The target is an ABM domain-containing protein from Actinomycetota.

Target sequence: MFARVSTFQGPPDQTAEGIRVAREQILPAAKLMDGFKGIYLLYDRESGKSLSVTLWETEADMRASEEAANRVRAQSAEASGEKVVNVERYEVALQTLVD

Starting nanobody, numbered sequentially along the chain: QVQLVESVGGLVQPGDSLRLSCAASGPTFSDYQMAWFRQVPGKEREFVSHINRRGGTLYADSVEGRFTISRDSAKRTVYLQMNTLAPEDTAAYYCAARSARSFIDLTEEEFASWGQGTLVTVSS

Here is the predicted structure of the unmutated complex.
Amino acid sequence: MFARVSTFQGPPDQTAEGIRVAREQILPAAKLMDGFKGIYLLYDRESGKSLSVTLWETEADMRASEEAANRVRAQSAEASGEKVVNVERYEVALQTLVD
Amino acid sequence: QVQLVESVGGLVQPGDSLRLSCAASGPTFSDYQMAWFRQVPGKEREFVSHINRRGGTLYADSVEGRFTISRDSAKRTVYLQMNTLAPEDTAAYYCAARSARSFIDLTEEEFASWGQGTLVTVSS
Repeated sequence: MFARVSTFQGPPDQTAEGIRVAREQILPAAKLMDGFKGIYLLYDRESGKSLSVTLWETEADMRASEEAANRVRAQSAEASGEKVVNVERYEVALQTLVD
Repeated sequence: QVQLVESVGGLVQPGDSLRLSCAASGPTFSDYQMAWFRQVPGKEREFVSHINRRGGTLYADSVEGRFTISRDSAKRTVYLQMNTLAPEDTAAYYCAARSARSFIDLTEEEFASWGQGTLVTVSS
């Protein structure tokens, strides 16, 4: 499993807008892409920094989605008033959720 | 290039279920993303459901939880299971296909192939 991590910086008092835009733009677009496995959206509400972590079944799936993901990221950043700070790619070494 | 033929729709009562199928003819069914759209006369065609090549699904809010899209590569067929039908689901239903790898939207222009449409009527 692989992850693309996009770092955003926006106004600290506009985190609800960032979450809404992610739900309405990022998530539906990602669900269209082959191999998409899930998303975490992480916010530091005091700073307005956020991480969008998208999960992919294979490295090939993650890389094949690159061009479409770039367009969605730019569109969602504009809609939410956020800036894209960085985009990084990782292999998921451990994933566990507990009840 | 791929030819799509929807099953016969029908007249049903509120609360009933109906399953539509869409048979694809042509090579490489597994390379297609598939979708269902619907159209009420006098309105624009609207998105209903999408299934990507790996089985990932997306639904319009108005049908999520009631409708299920699925595909069968051996039969070269996509299905739409419609449960808990209501009069507002009355429409012509269209199956659509696209073969491009990366899409970020669901505009009609992104789908190269369309079925002829099949009418589903939910009586009041």

All structures and binding effects described here were computed, and none is an experimental finding.

Carrying R53K/S102V, the binder was predicted in the first trial to attach far less firmly than the starting design, the initial reference. Arg53 in CDR2 had held the target's Asp34 through a salt bridge and a backbone hydrogen bond, while Ser102 in CDR3 had no steady partner. The variant could not be placed reliably, so the loss could not be assigned to either swap.

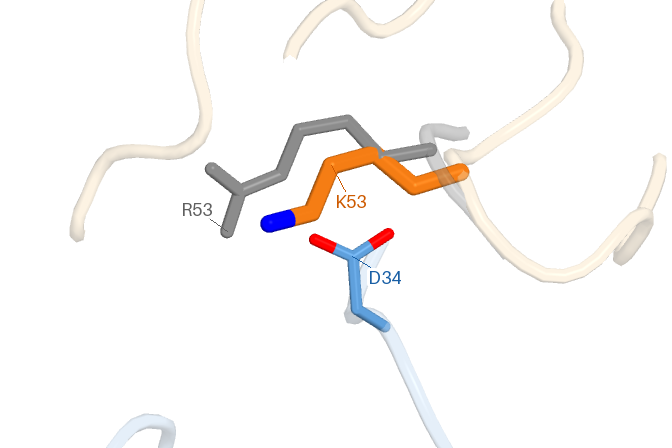
R53K beside target Asp34, with the old side chain gray, the new one orange and target residues blue. Each close-up shows one of several predicted models, with close polar atoms joined by dashes; the text follows the consensus of the predictions, so the two can differ.

Our model estimated that R54K/S102N greatly boosted binding. In CDR2, Arg54 had formed salt bridges to the target's Glu57 and Asp61. Lys54 kept the bridge to Asp61 and lay against both it and Asp34, still offering a positive charge to this acidic patch. Asn102 reached just far enough to graze target Ala64, Ala68 and Arg71. The pair shared the credit and entered the reference.

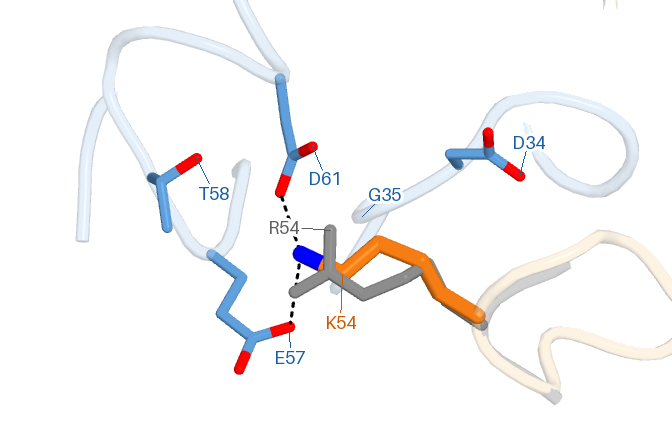
R54K with target Asp34, Glu57 and Asp61.

Against this reference, the T57K/R98K variant lost heavily on predicted affinity. Thr57 in CDR2 had only brushed the target's Lys31, and Arg98 in CDR3 its Leu32. No dependable complex emerged, and such faint contacts did not explain the loss.

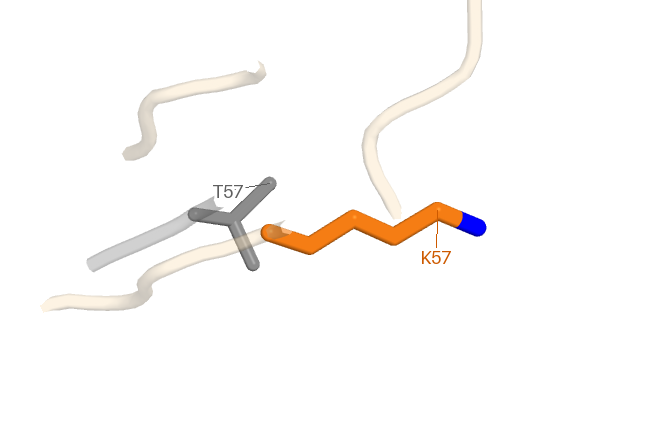
T57K, with no target residue near enough to be drawn.

The next trial, G56W/T57D, worsened modelled binding sharply. Both CDR2 residues had been at the fringe of target Lys31, and the variant found no settled position. An aspartate might seem suited to a nearby lysine, but it arrived with a bulky tryptophan that may not have fitted.

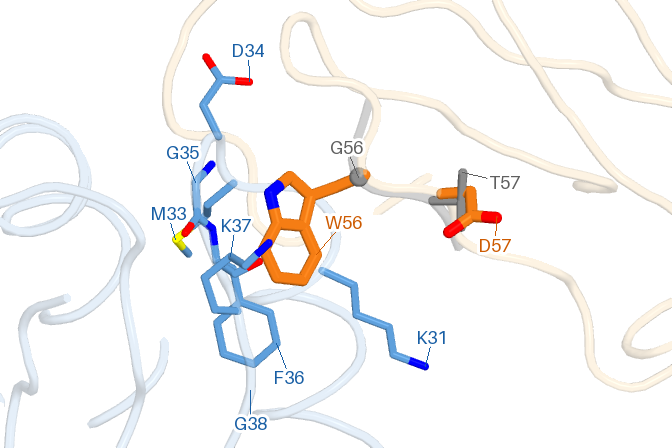
G56W/T57D laid onto the earlier pose, near target Lys31, Met33 and Asp34.

When L58M/L106Q was introduced, computed binding weakened greatly. Leu58 in CDR2 had rested against the target's Pro28, Lys31 and Leu32, and Leu106 in CDR3 against the same Leu32. The variant's placement was uncertain. A flexible methionine and a polar glutamine may together have made a poorer cover for this nonpolar surface.

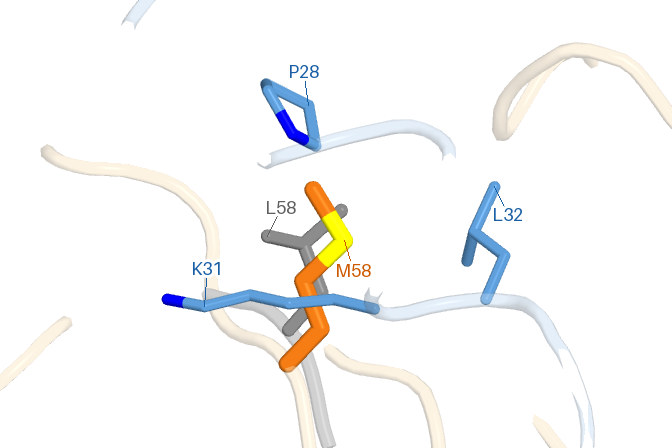
L58M with target Pro28, Lys31 and Leu32.

Under Y32L/Q33H, both in CDR1, predicted affinity moved upward. Binder position 32 had no steady target contact before or after. Gln33 had merely skimmed target Leu32, whereas His33 lay against Asp34 and hydrogen-bonded to it. Elsewhere, the binder's Asn102 gained contact with target Met33, and its Asn52 lost contact with Leu32. The new hydrogen bond was a plausible source of the gain, though histidine was never tested alone. Both swaps were carried forward.

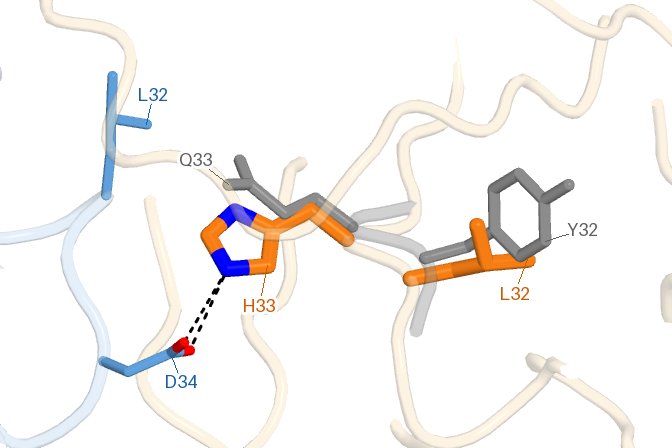
Q33H and Y32L with target Leu32 and Asp34.

With N52P/N102G, the binder was expected to hold the target much less firmly. Asn52 in CDR2 had hydrogen-bonded to the backbone of target Met33, and Asn102 by now did likewise with Ala64. Pro52 still touched Met33 and Asp34 but could not donate a hydrogen bond, and Gly102 had no lasting contact. The binder's Lys54 lost a salt bridge to Glu57, which it had made in the reference, and its Ile104 left Ala68. New contacts with target Gly35 and Arg71 apparently did not compensate.

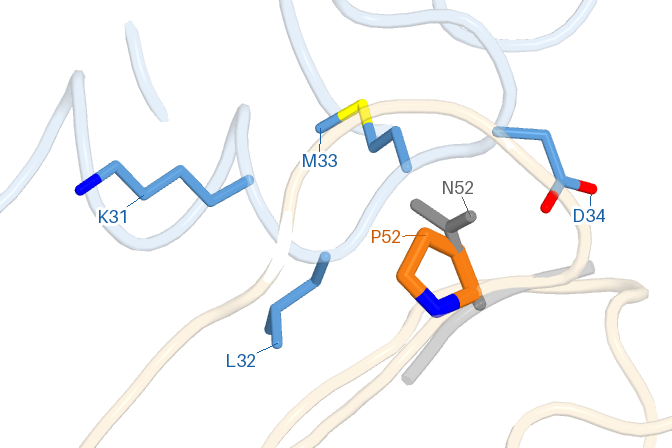
N52P with target Lys31, Leu32, Met33 and Asp34.

The model estimated that K54Y/T57V greatly diminished binding. Tyrosine removed the charge with which Lys54 had bridged the target's Glu57 and Asp61, and valine replaced the peripheral Thr57. No reliable complex was found, and the missing charge was a likely contributor.

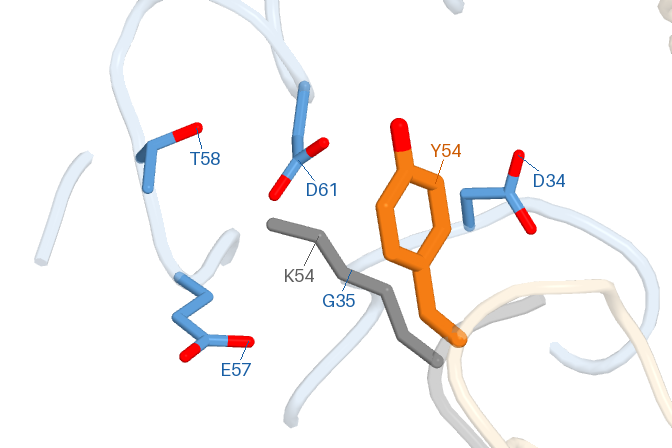
K54Y laid onto the earlier pose, with target Asp34, Glu57 and Asp61.

The K54A/L106M variant fell far behind the reference in predicted affinity. Alanine was too short and uncharged to serve the acidic patch, while methionine altered the side chain resting on target Leu32. With no trustworthy arrangement to inspect, the two effects could not be separated.

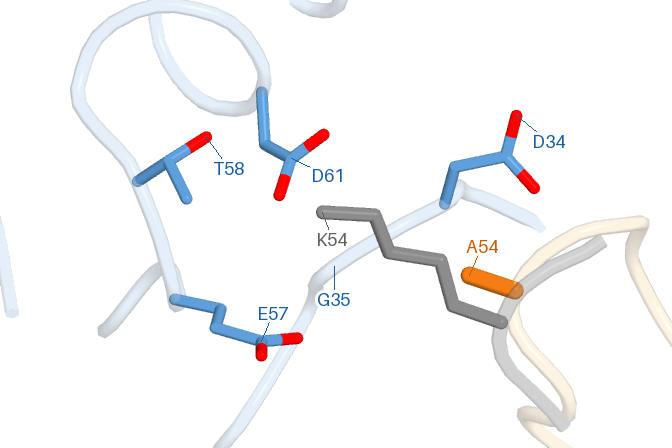
K54A laid onto the earlier pose, with target Asp34, Glu57 and Asp61.

Another trial, K54Q/L58F, made computed binding much worse. Glutamine could offer hydrogen bonds in place of Lys54 but no salt bridges, and phenylalanine brought a broad ring to where Leu58 had met target Pro28, Lys31 and Leu32. The variant's position was unresolved, and either swap could have been responsible.

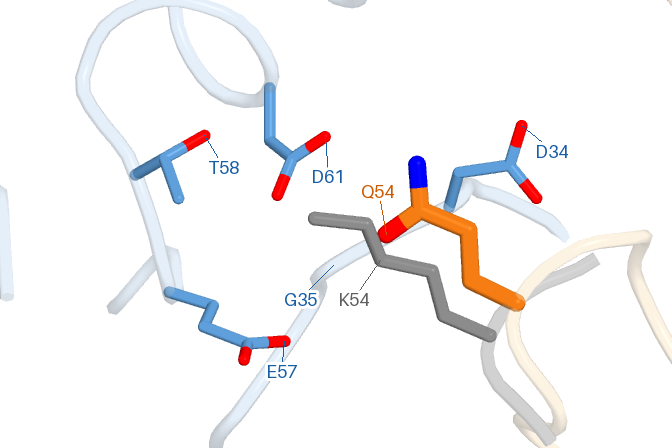
K54Q laid onto the earlier pose, with target Asp34, Glu57 and Asp61.

When G56Y was introduced alone, predicted binding weakened greatly and no convincing complex formed. Gly56 had made only glancing contact with target Lys31, so its value probably lay in its small size or in the backbone shapes that glycine permits. Either reading also fitted the earlier result with tryptophan.

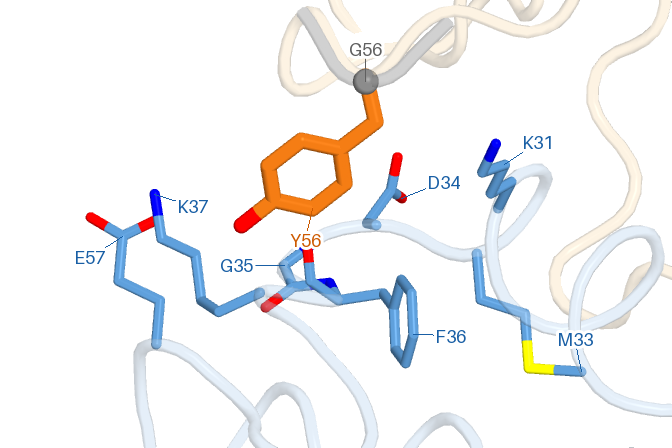
G56Y laid onto the earlier pose, near target Lys31, Met33 and Asp34.

Under K54H/D105M, modelled affinity dropped steeply. Histidine, shorter than lysine and mostly neutral, was unlikely to preserve the bridges to target Glu57 and Asp61. Asp105 in CDR3 had only grazed target Leu32. This variant also lacked a credible placement, like every other that gave up the full charge at position 54, although each had carried a second swap.

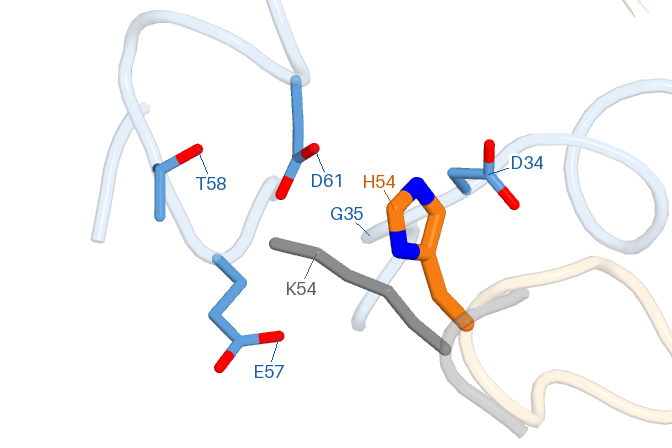
K54H laid onto the earlier pose, with target Asp34, Glu57 and Asp61.

Carrying N102S/I104L, the binder was predicted to attach less firmly. The return to serine gave up contact with target Met33 and the hydrogen bond to Ala64. In the same loop, Ile104 had lain along the helical residues Ala68, Arg71 and Val72, whereas Leu104 met Met33 instead. CDR3 thus seemed to lose its hold on that helix.

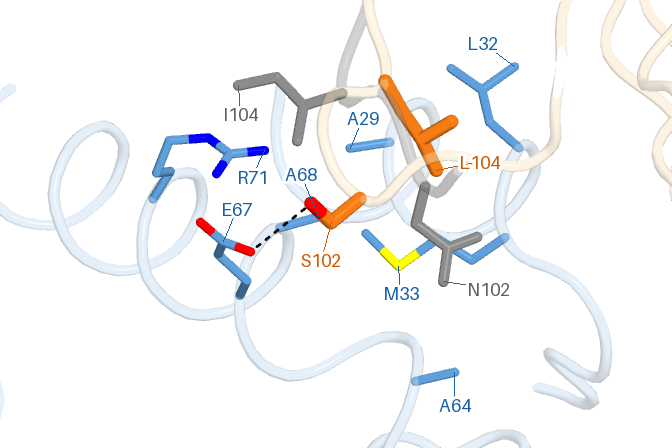
I104L and N102S with target Met33, Ala64, Ala68 and Arg71.

By the model's estimate, L58I/D105S diminished binding greatly. Ile58 kept target Lys31 and Leu32 but no longer reached Pro28, and Ser105 touched Leu32 as lightly as aspartate had. The binder's Asn102 traded Met33 and Ala64 for Glu67, while its Asn52 gained a hydrogen bond to the Leu32 backbone. Leucine's branching may have suited position 58 better, but the second swap left this uncertain.

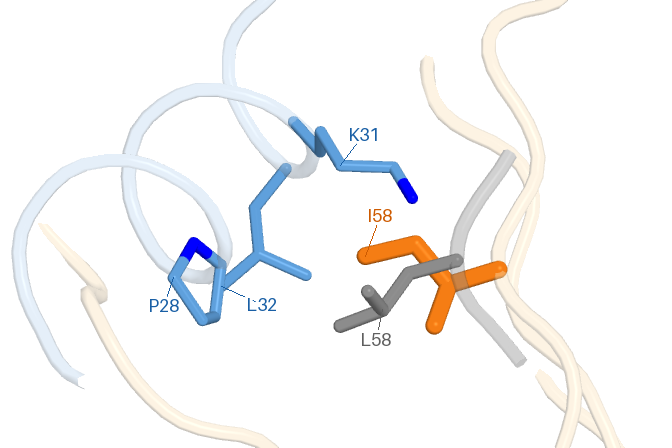
L58I with target Pro28, Lys31 and Leu32.

Against the reference, the N102Y variant lost on predicted affinity. Tyr102 touched the target's Met33, Asp34 and Ala64, hydrogen-bonded to Asp34, and used its own backbone to bond to Arg71. It lacked asparagine's hydrogen bond to the Ala64 backbone, however, as glycine and serine had. That particular bond may have mattered more than a wider set of contacts.

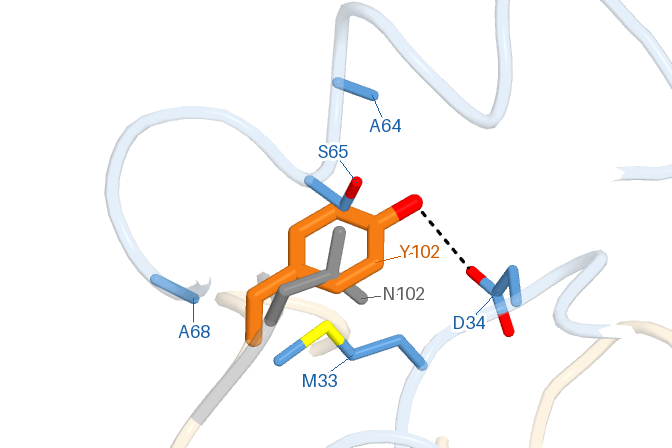
N102Y with target Met33, Asp34 and Ala64.

The M34F/I104L trial worsened computed binding. Binder position 34 in CDR1 had no steady target contact with either side chain. Leu104 again left the target's Ala68, Arg71 and Val72, this time only brushing Leu32, and the binder's His33 no longer rested against Asp34. The repeated departure suggested that isoleucine's shape fitted the helix better, although leucine was never tried alone.

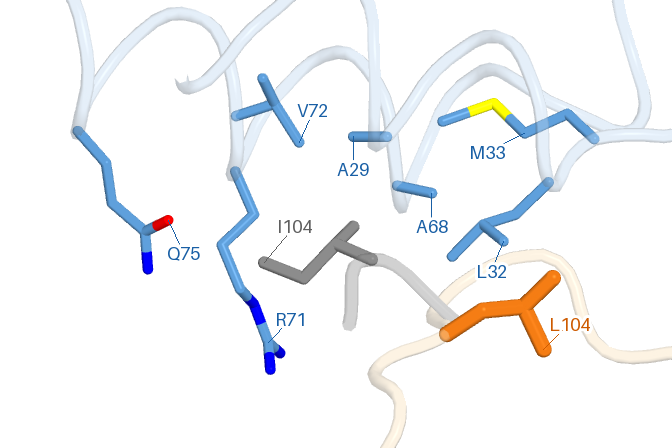
I104L with target Leu32, Ala68, Arg71 and Val72.

With N52Y/R98Q introduced, binding was expected to weaken greatly. Asn52 had sat against target Asp34 and bonded to the Met33 backbone, while Arg98 had been marginal to Leu32. The variant could not be positioned with confidence. Like proline, tyrosine probably could not reproduce the small amide's close hydrogen bond.

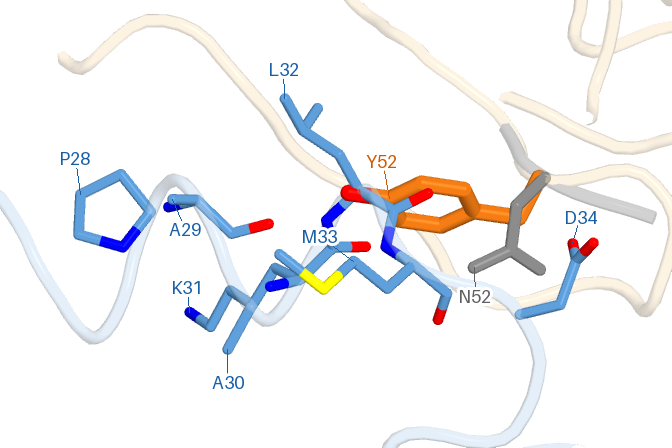
N52Y laid onto the earlier pose, with target Lys31, Leu32, Met33 and Asp34.

Under L106V, predicted affinity moved upward. Val106 stayed against target Leu32, as leucine had. The binder's Asn102 gained a hydrogen bond from its backbone to Arg71 but lost contact with Met33, and its His33 stopped resting against Asp34 while keeping the hydrogen bond. A compact nonpolar side chain may have let CDR3 settle more favorably, which would fit the results with the longer glutamine and methionine. This swap was kept.

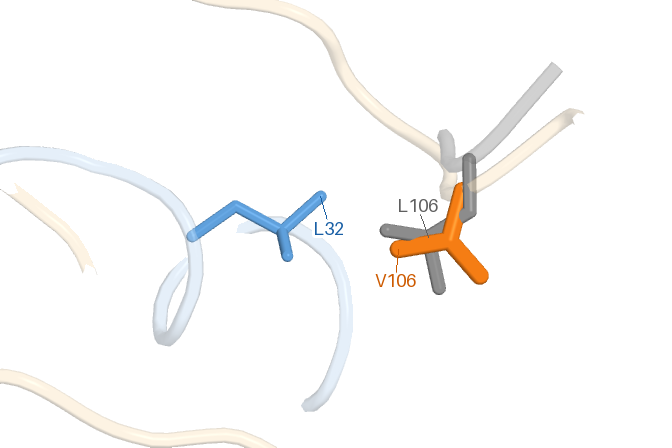
L106V with target Leu32.

That last variant was the best overall. It combined Y32L, Q33H, R54K, S102N and L106V, had a confidently modelled interface, and was predicted to bind far better than the start.

Final sequence: QVQLVESVGGLVQPGDSLRLSCAASGPTFSDLHMAWFRQVPGKEREFVSHINRKGGTLYADSVEGRFTISRDSAKRTVYLQMNTLAPEDTAAYYCAARSARNFIDVTEEEFASWGQGTLVTVSS

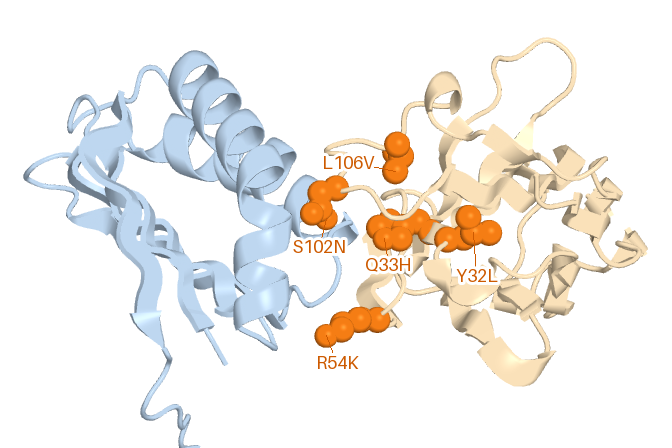
The final complex, with the target pale blue, the binder pale orange and side chains that differ from the start as orange spheres.

The predictions favored a binder that met the target's acidic patch with positive charges and hydrogen bonds: Arg53 and His33 for Asp34, and Lys54 for Glu57 and Asp61. They favored small amides facing the target's backbone, with Asn52 bonding to Lys31, Leu32 and Met33, and Asn102 to Ala64. Target Leu32 was best covered by the binder's His50, Leu58 and a compact Val106, with Leu58 also reaching Pro28 and Lys31. The binder's Ile104 suited the helical surface of Ala68, Arg71 and Val72.

On the binder, the clearest things to avoid were tyrosines at positions 56 and 102, each unfavorable alone. Paired swaps also argued, less directly, against losing the charge at 54, replacing Asn52, Arg53 or Leu58, and exchanging Ile104 for leucine.